# Fitting a minibinder to HPr

A proline, its ring flanked by a leucine and a valine, marks the binding site on our target, a phosphotransferase system HPr family protein from Gracilibacillus. The binder is a three-helix protein of 67 residues. Nothing here is measured in a lab: structures are predicted, and each effect is judged by how a model rates the interface.

Target: MKEFKSKTITLNKKLSINEVLSIHLYEKIYSGNIYLLHNHELINTKHLPDLVTFSLLVEEETEIKCVVEGPNPEEALEEVASRMQTTVLDQAL

Starting binder: QNLYEELVEALLESRGDPRVQEGFIALFAEDSRVFEEVEREVDRYYGGPDSEYLRRILAEARRRAAQ

Here is the predicted structure of the unmutated complex.
């Protein structure tokens, strides 16, 4: 049984190709659907062209909503948020 | 390797969409490692009109990276 959950994420940086790919890779192994919502535009992270254009539209401090449909949705939301905000390169303090 | 193939296929799918093309150009211009792997994928497996299109987009990304 699939469940819907959502989480608002405030970006701490602009999304690079590394974050785009990291999010996409997680969607490929997740058994449900992961969507991103910003300014009434909803995209499925499984579709790379849409994810690429989404990354152009959002920047540091942009609020987005991640919507997950599938098993263990709270874990999926936290994983997407992590890949979006705290990549390995993001730790270069 | 499947990831770089996916990037190339997504770029091919975007042939008629300048906004998606701009997204790829901007993203490739910012990360030379991914860009070089995509170039290698195109060189190795793509020819003809597909290759000509792909190389034009990659060349634009290279020009932007040099700015």
């Amino acid at each position: 049984m699939k469940e819907f959950k959502s989480k608002t994420i405030t970006l701490n940086k602009k999304l690079s190709i590394n974050e785009v790919l990291s999010i996409h890779l997680y969607e490929k192994i997740y058994s449900g659907n992961i969507y991103l919502l910003h300014n009434h535009e909803l995209i499925n992270t499984k579709h790379l062209p849409d994810l690429v254009t989404f990354s152009l539209l959002v920047e540091e401090e942009t609020e987005i909503k991640c919507v997950v449909e599938g098993p263990n949705p709270e874990e999926a939301l936290e994983e997407v948020a992590s890949r979006m905000q705290t990549t390995v390169l993001d730790q270069a303090l | 390797q499947n990831l770089y193939e996916e990037l190339v296929e997504a770029l091919l799918e975007s042939r008629g969409d300048p906004r998606v093309q701009e997204g790829f150009i901007a993203l490739f211009a910012e990360d030379s490692r991914v860009f070089e792997e995509v170039e290698r994928e195109v060189d190795r497996y793509y020819g003809g009109p597909d290759s000509e299109y792909l190389r034009r987009i990659l060349a634009e990304a290279r020009r932007r990276a040099a700015q």

The binder's first helix runs past the target's Leu21, His24 and Lys28 to that proline, Pro49. Its second covers the target's Val52, Thr53 and Leu56, and its third touches target Ile17. Every mutation is made in the binder, on the best design so far.

## Isoleucine in place of Arg19

What happens when a charge on the second helix gives way to a branched hydrocarbon? The mutant scores far below the start. Arginine only grazes the target's Glu41, Thr53, Leu56 and Leu57, yet with isoleucine the binder cannot be placed reliably. Such light contacts do not explain the drop.

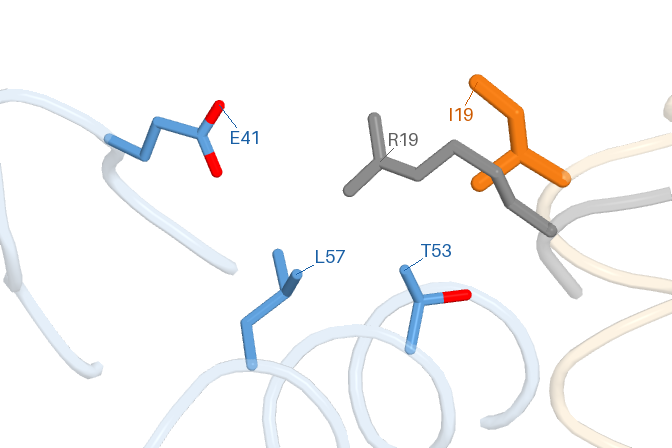
Isoleucine (orange, new) in place of Arg19 (gray, old), with target Glu41, Thr53 and Leu57 (blue). These views use one predicted model apiece and draw its polar contacts as dashes; the text goes by what most predictions agree on, which may be fewer bonds.

## Alanine in place of Gly23

Does one added methyl group matter? Here it is predicted to be strongly deleterious. Glycine skims the target's Val52 and Leu56, and the alanine mutant has no dependable pose to reveal a cause.

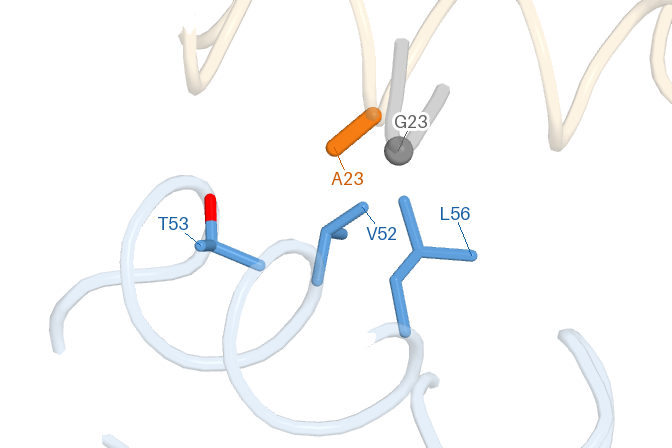
Alanine in place of Gly23, with target Val52, Thr53 and Leu56.

## Arginine in place of Glu22

How does a charge reversal fare? It scores below the start. Glutamate rests against target Leu56, which arginine hardly reaches, so lost packing may matter in this setting.

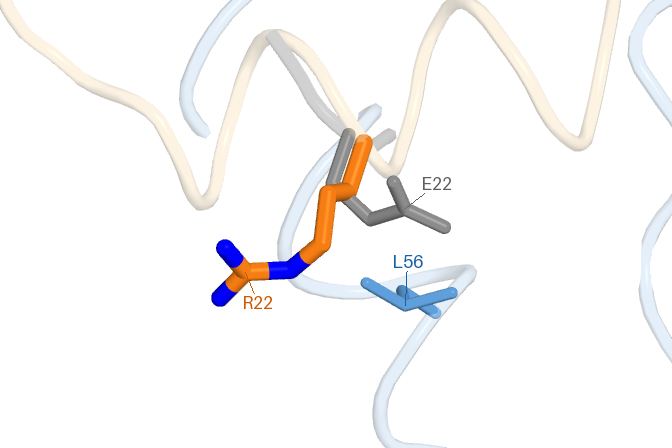
Arginine in place of Glu22, beside target Leu56.

## Phenylalanine in place of both Glu13 and Gly23

What about an aromatic ring on each of the first two helices? Predicted binding is much weaker. Glutamate had hydrogen-bonded to target His47, and glycine lay near target Val52 and Leu56. No convincing complex emerges, perhaps through crowding, though either ring could be responsible.

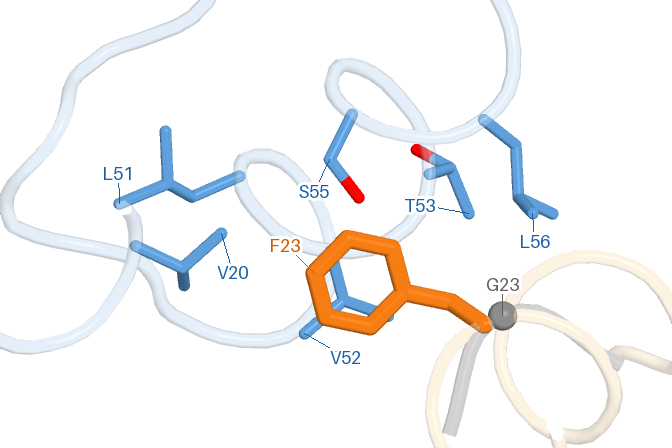
Phenylalanine in place of Gly23, laid onto the earlier pose, with target Val52, Ser55 and Leu56.

## Threonine in place of Val20

What if a side chain keeps its shape but gains a hydroxyl? This mutant scores above the start and becomes the best design so far. Valine packs against the target's Pro49 and Thr53; threonine keeps the proline contact and hydrogen-bonds to Thr53, probably a better match for that polar neighbor. Binder Glu13 also settles against target Pro49, and binder Arg19 against target Thr53 and Leu57.

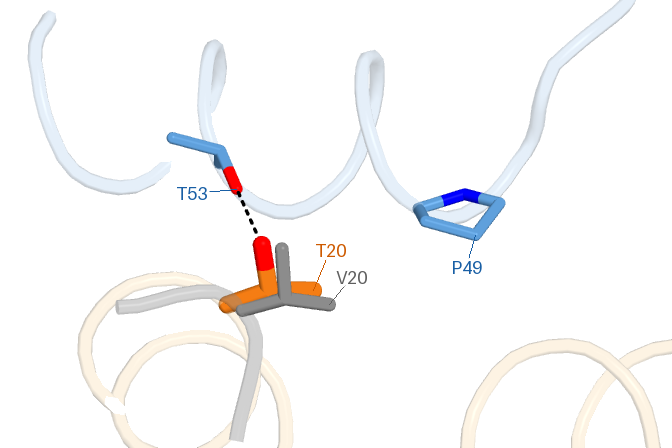
Threonine in place of Val20, with target Pro49 and Thr53.

## Aspartate in place of Glu6, isoleucine in place of Arg19, alanine in place of Gly23

How do two familiar mutations behave alongside a shorter acid? The trio is predicted to be beneficial, and all three are kept. Aspartate preserves the hydrogen bond to target His24 and the salt bridge to target Lys28, while its packing shifts from the lysine to the histidine. Isoleucine gives up arginine's packing on target Thr53 and Leu57, but alanine now presses on target Val52 and Leu56. Binder Leu7 gains target Ile17, and binder Glu22 eases off target Leu56.

No single mutation can take the credit. Two of them scored far below the start on their own, so their effect appears to depend on the surrounding sequence.

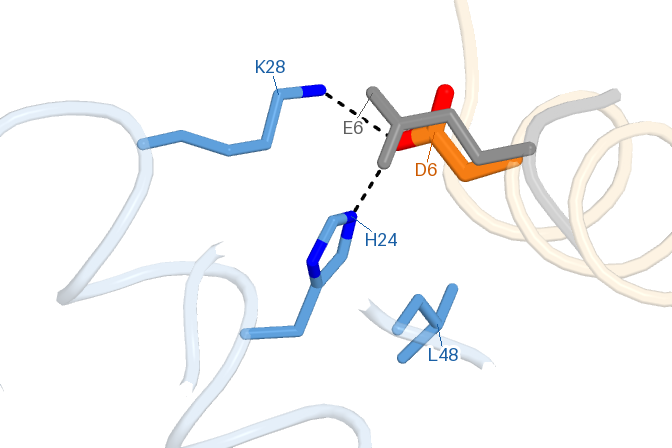
Aspartate in place of Glu6, with target His24, Lys28 and Leu48.

## Leucine in place of Phe24

Can one hydrophobic side chain stand in for another? The mutant is predicted to bind much more weakly than the best design so far. Both residues contact target Val52, but binder Leu27 loses target Ser16. The larger ring may help hold the second helix in position.

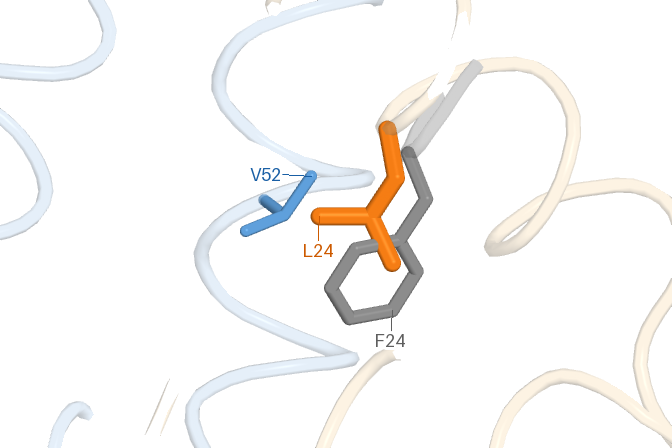
Leucine in place of Phe24, beside target Val52.

## Serine in place of Glu13

What does a small, uncharged residue do here? It scores far below the best design so far. Glutamate leans on target Pro49, whereas serine only brushes it, and binder Leu7 loses target Ile17. Glutamate's carbon chain may supply reach that serine lacks.

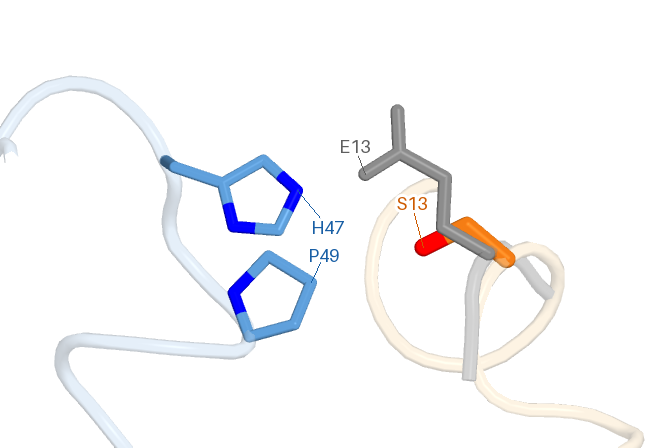
Serine in place of Glu13, with target His47 and Pro49.

## Tryptophan in place of Leu7

How does the first helix take a larger hydrophobic group? The prediction is strongly deleterious. Leucine nestles against the target's Ile17 and Leu21, while the mutant finds no settled position, suggesting too little room for a rigid double ring.

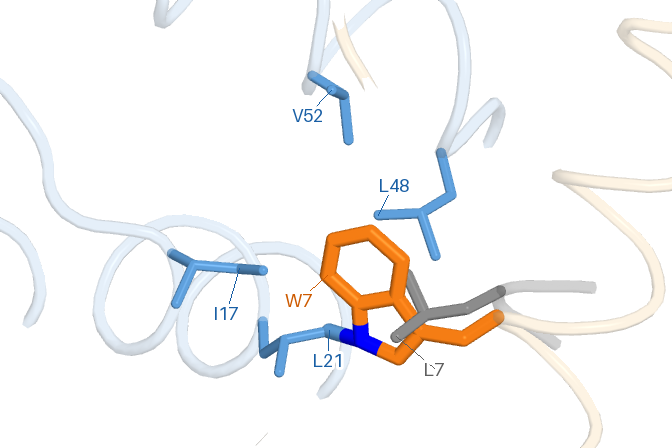
Tryptophan in place of Leu7, with target Ile17, Leu21, Leu48 and Val52.

## Tryptophan in place of Ala10, leucine in place of Ser14

And if we add bulk near the proline? Binding is expected to be far weaker. Alanine sits against the target's Leu48 and Pro49, with serine at the proline's edge. The mutant's placement is uncertain; the larger residues may hold the helix away, but we cannot separate their effects.

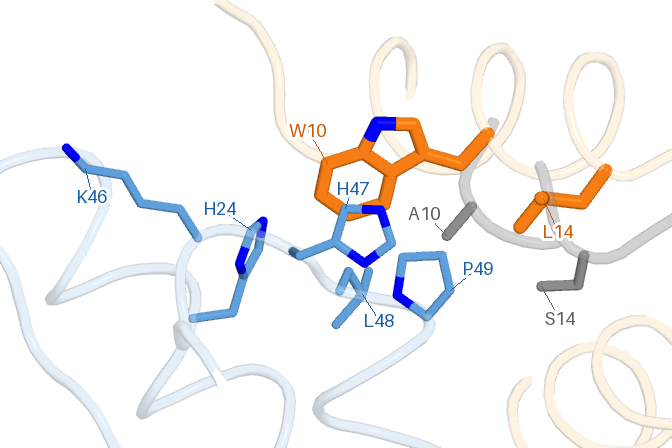
Tryptophan in place of Ala10 and leucine in place of Ser14, with target His47, Leu48 and Pro49.

## Valine in place of Ala26, glutamine in place of Leu27

What comes of making one residue more hydrophobic and its neighbor polar? The pair is predicted to bind more tightly and is carried forward. Valine packs against target Leu56, which alanine scarcely reached. Glutamine gives up leucine's contact with target Val52, stays against target Ser16 and Ile17, and adds hydrogen bonds to the target's Ser55 and the backbone of its Leu15 and Ile17. An amide can satisfy polar groups that leucine cannot, although either mutation may drive the gain.

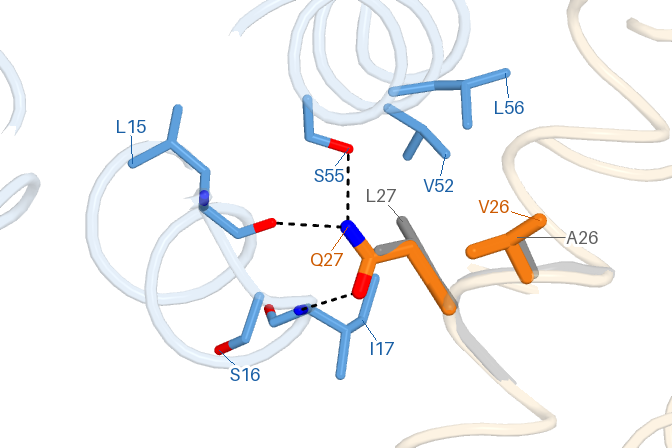
Valine in place of Ala26 and glutamine in place of Leu27, with target Leu15, Ile17, Ser55 and Leu56.

## Glutamate in place of Ala23

How does an acid fare midway along the second helix? It scores far below the best design so far. Alanine's methyl meets the target's Val52 and Leu56, but glutamate yields no trustworthy pose. Burying a longer, charged group there is probably costly.

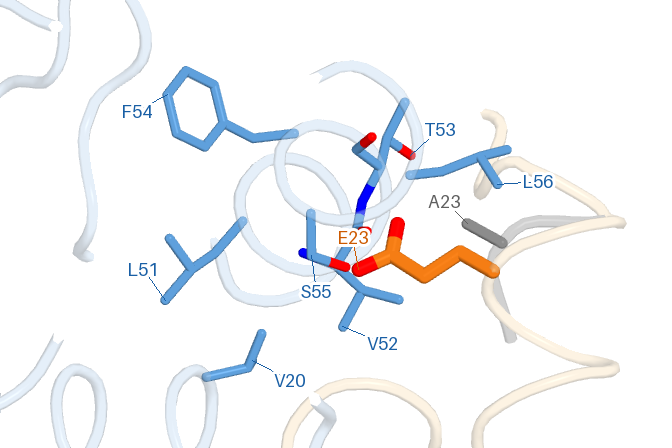
Glutamate in place of Ala23, laid onto the earlier pose, with target Val52, Ser55 and Leu56.

## Glutamate in place of Asp6, leucine in place of Phe24

What if the original acid accompanies this leucine? The combination is predicted to be highly deleterious. Aspartate had engaged target His24 and Lys28, and phenylalanine target Val52; now the whole arrangement is doubtful. Leucine's earlier result suggests it could account for the loss.

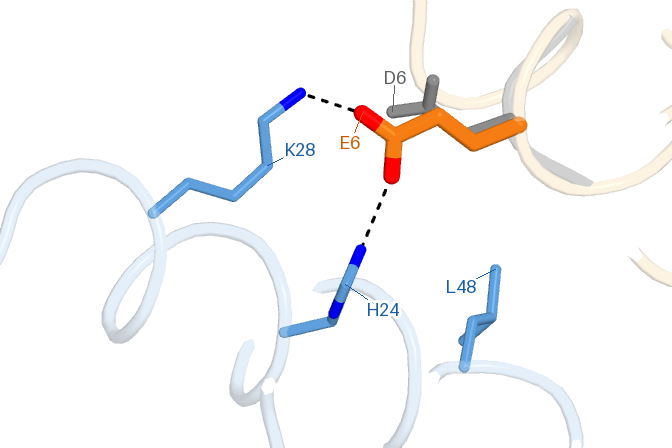
Glutamate in place of Asp6, with target His24, Lys28 and Leu48.

## Leucine in place of Ala10, tyrosine in place of both Phe24 and Gln27

What follows from enlarging three contact residues at once? Modelled binding weakens greatly. The old side chains met the target at Pro49, Val52 and Ser55 respectively, among other contacts, and the mutant lacks a reliable fit. Overfilling is plausible, with no single culprit established.

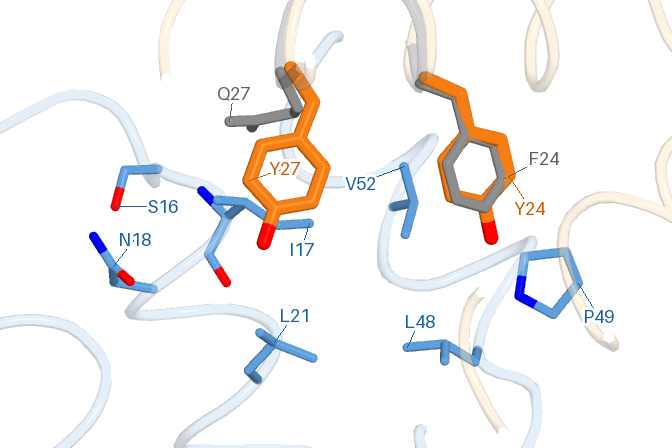
Tyrosine in place of Phe24 and Gln27, laid onto the earlier pose, with target Ser16, Ile17 and Val52.

## Methionine in place of Ala23, isoleucine in place of Val26, tyrosine in place of Gln27

And if the added bulk is all on the second helix? The mutant scores far below the best design so far. Alanine and valine had shared target Leu56, while glutamine bonded to the target's backbone. No clear pose remains, possibly because of crowding, the missing amide, or both.

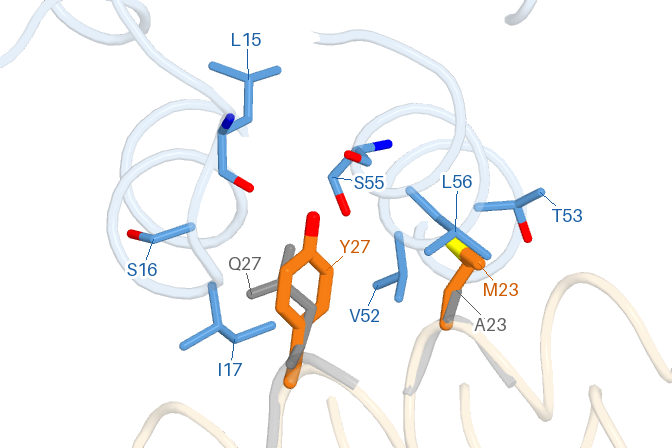
Methionine in place of Ala23 and tyrosine in place of Gln27, laid onto the earlier pose, with target Ile17, Val52 and Leu56.

## Arginine in place of Glu22

What does this charge reversal do in the present sequence? It is predicted to be beneficial and is kept, despite having scored below the start earlier. Both side chains only graze target Leu56, and binder Glu13 loses a contact with target His47, so the contacts do not explain the gain. Glutamate does, however, have less packing to lose this time.

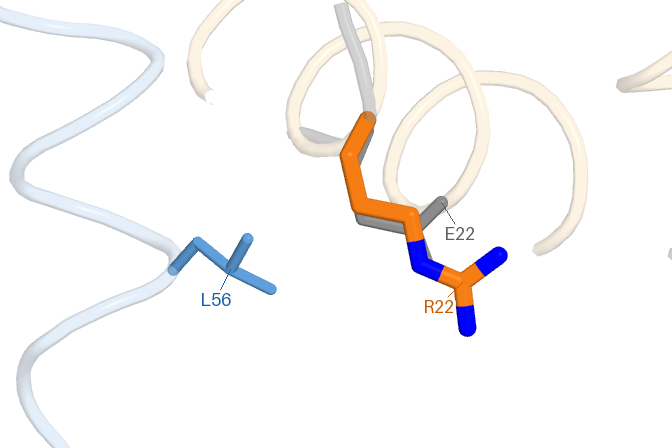
Arginine in place of Glu22, next to target Leu56.

## Valine in place of Arg22

Would a hydrophobic residue suit the same spot? Valine is predicted to make binding much weaker. Like arginine, it hardly meets target Leu56, and binder Leu7 loses target Ile17. The cause may be indirect, since valine is less at home in a helix than arginine or glutamate.

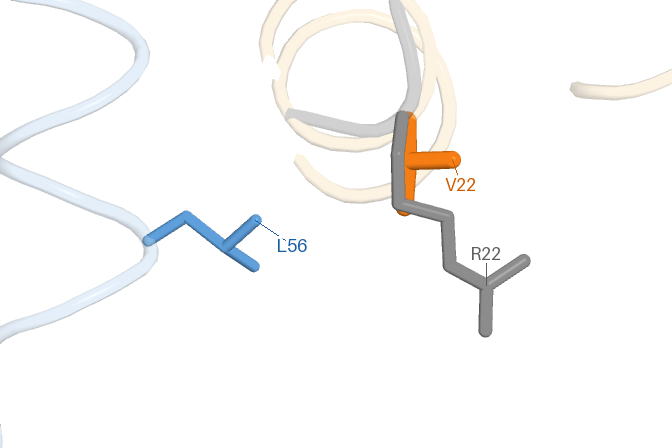
Valine in place of Arg22, beside target Leu56.

## Glutamate in place of Asp6, leucine in place of Glu13, isoleucine in place of Glu30

What if one acid lengthens and two turn hydrophobic? The result scores far below the best design so far. Aspartate had held target His24 and Lys28, while one glutamate lay on target Pro49 and the other skirted target Lys14. The mutant cannot be positioned with confidence, leaving the cause unresolved.

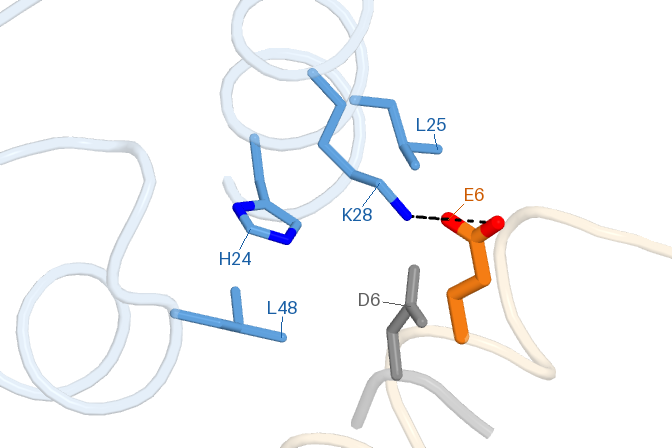
Glutamate in place of Asp6, with target His24, Leu25 and Lys28.

## Aspartate in place of Glu36

Does shortening an acid on the third helix matter? The mutation is predicted to be neutral and is not kept. Neither side chain makes a lasting contact with the target.

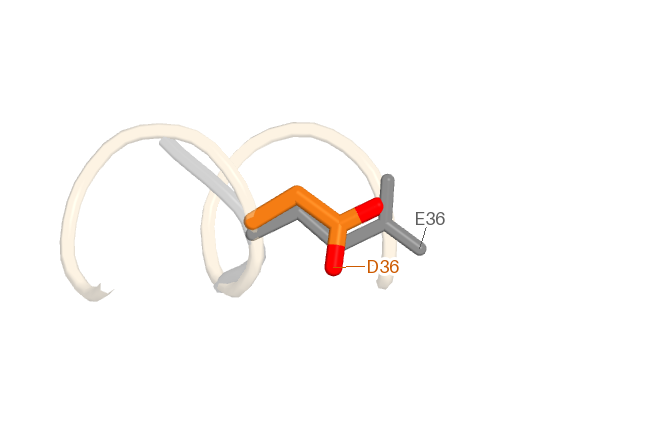
Aspartate in place of Glu36, with no target residue near enough to draw.

## The resulting design

The overall best design carries Asp6, Ile19, Thr20, Arg22, Ala23, Val26 and Gln27. It scores far above the start, with a confidently predicted interface.

Final binder: QNLYEDLVEALLESRGDPITQRAFIVQFAEDSRVFEEVEREVDRYYGGPDSEYLRRILAEARRRAAQ

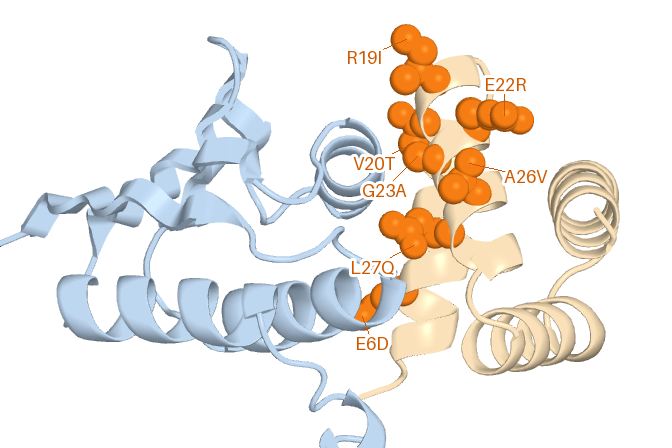
The final complex, with the target pale blue, the binder pale orange and side chains that differ from the start as orange spheres.

## What does this target want?

On the binder's first helix, the predictions favor an acid at position 6, here aspartate, facing target His24 and Lys28, and leucine at 7 against target Ile17 and Leu21. Around target Pro49, they favor a small residue at 10 and glutamate's reach at 13.

On the second helix, they favor threonine at 20 to bond with target Thr53, and alanine at 23, phenylalanine at 24 and valine at 26 to cover target Val52 and Leu56. Glutamine at 27 supplies an amide for the target's backbone and Ser55. The choices at 6, 19, 23, 26 and 27 earn their places only in combination, and the effects at 19, 22 and 23 reverse with context.

The predictions argue against tryptophan at 7, serine at 13, valine at 22, glutamate at 23 and leucine at 24. With less certainty about which position is responsible, they also discourage added bulk at 10, 23 and 27.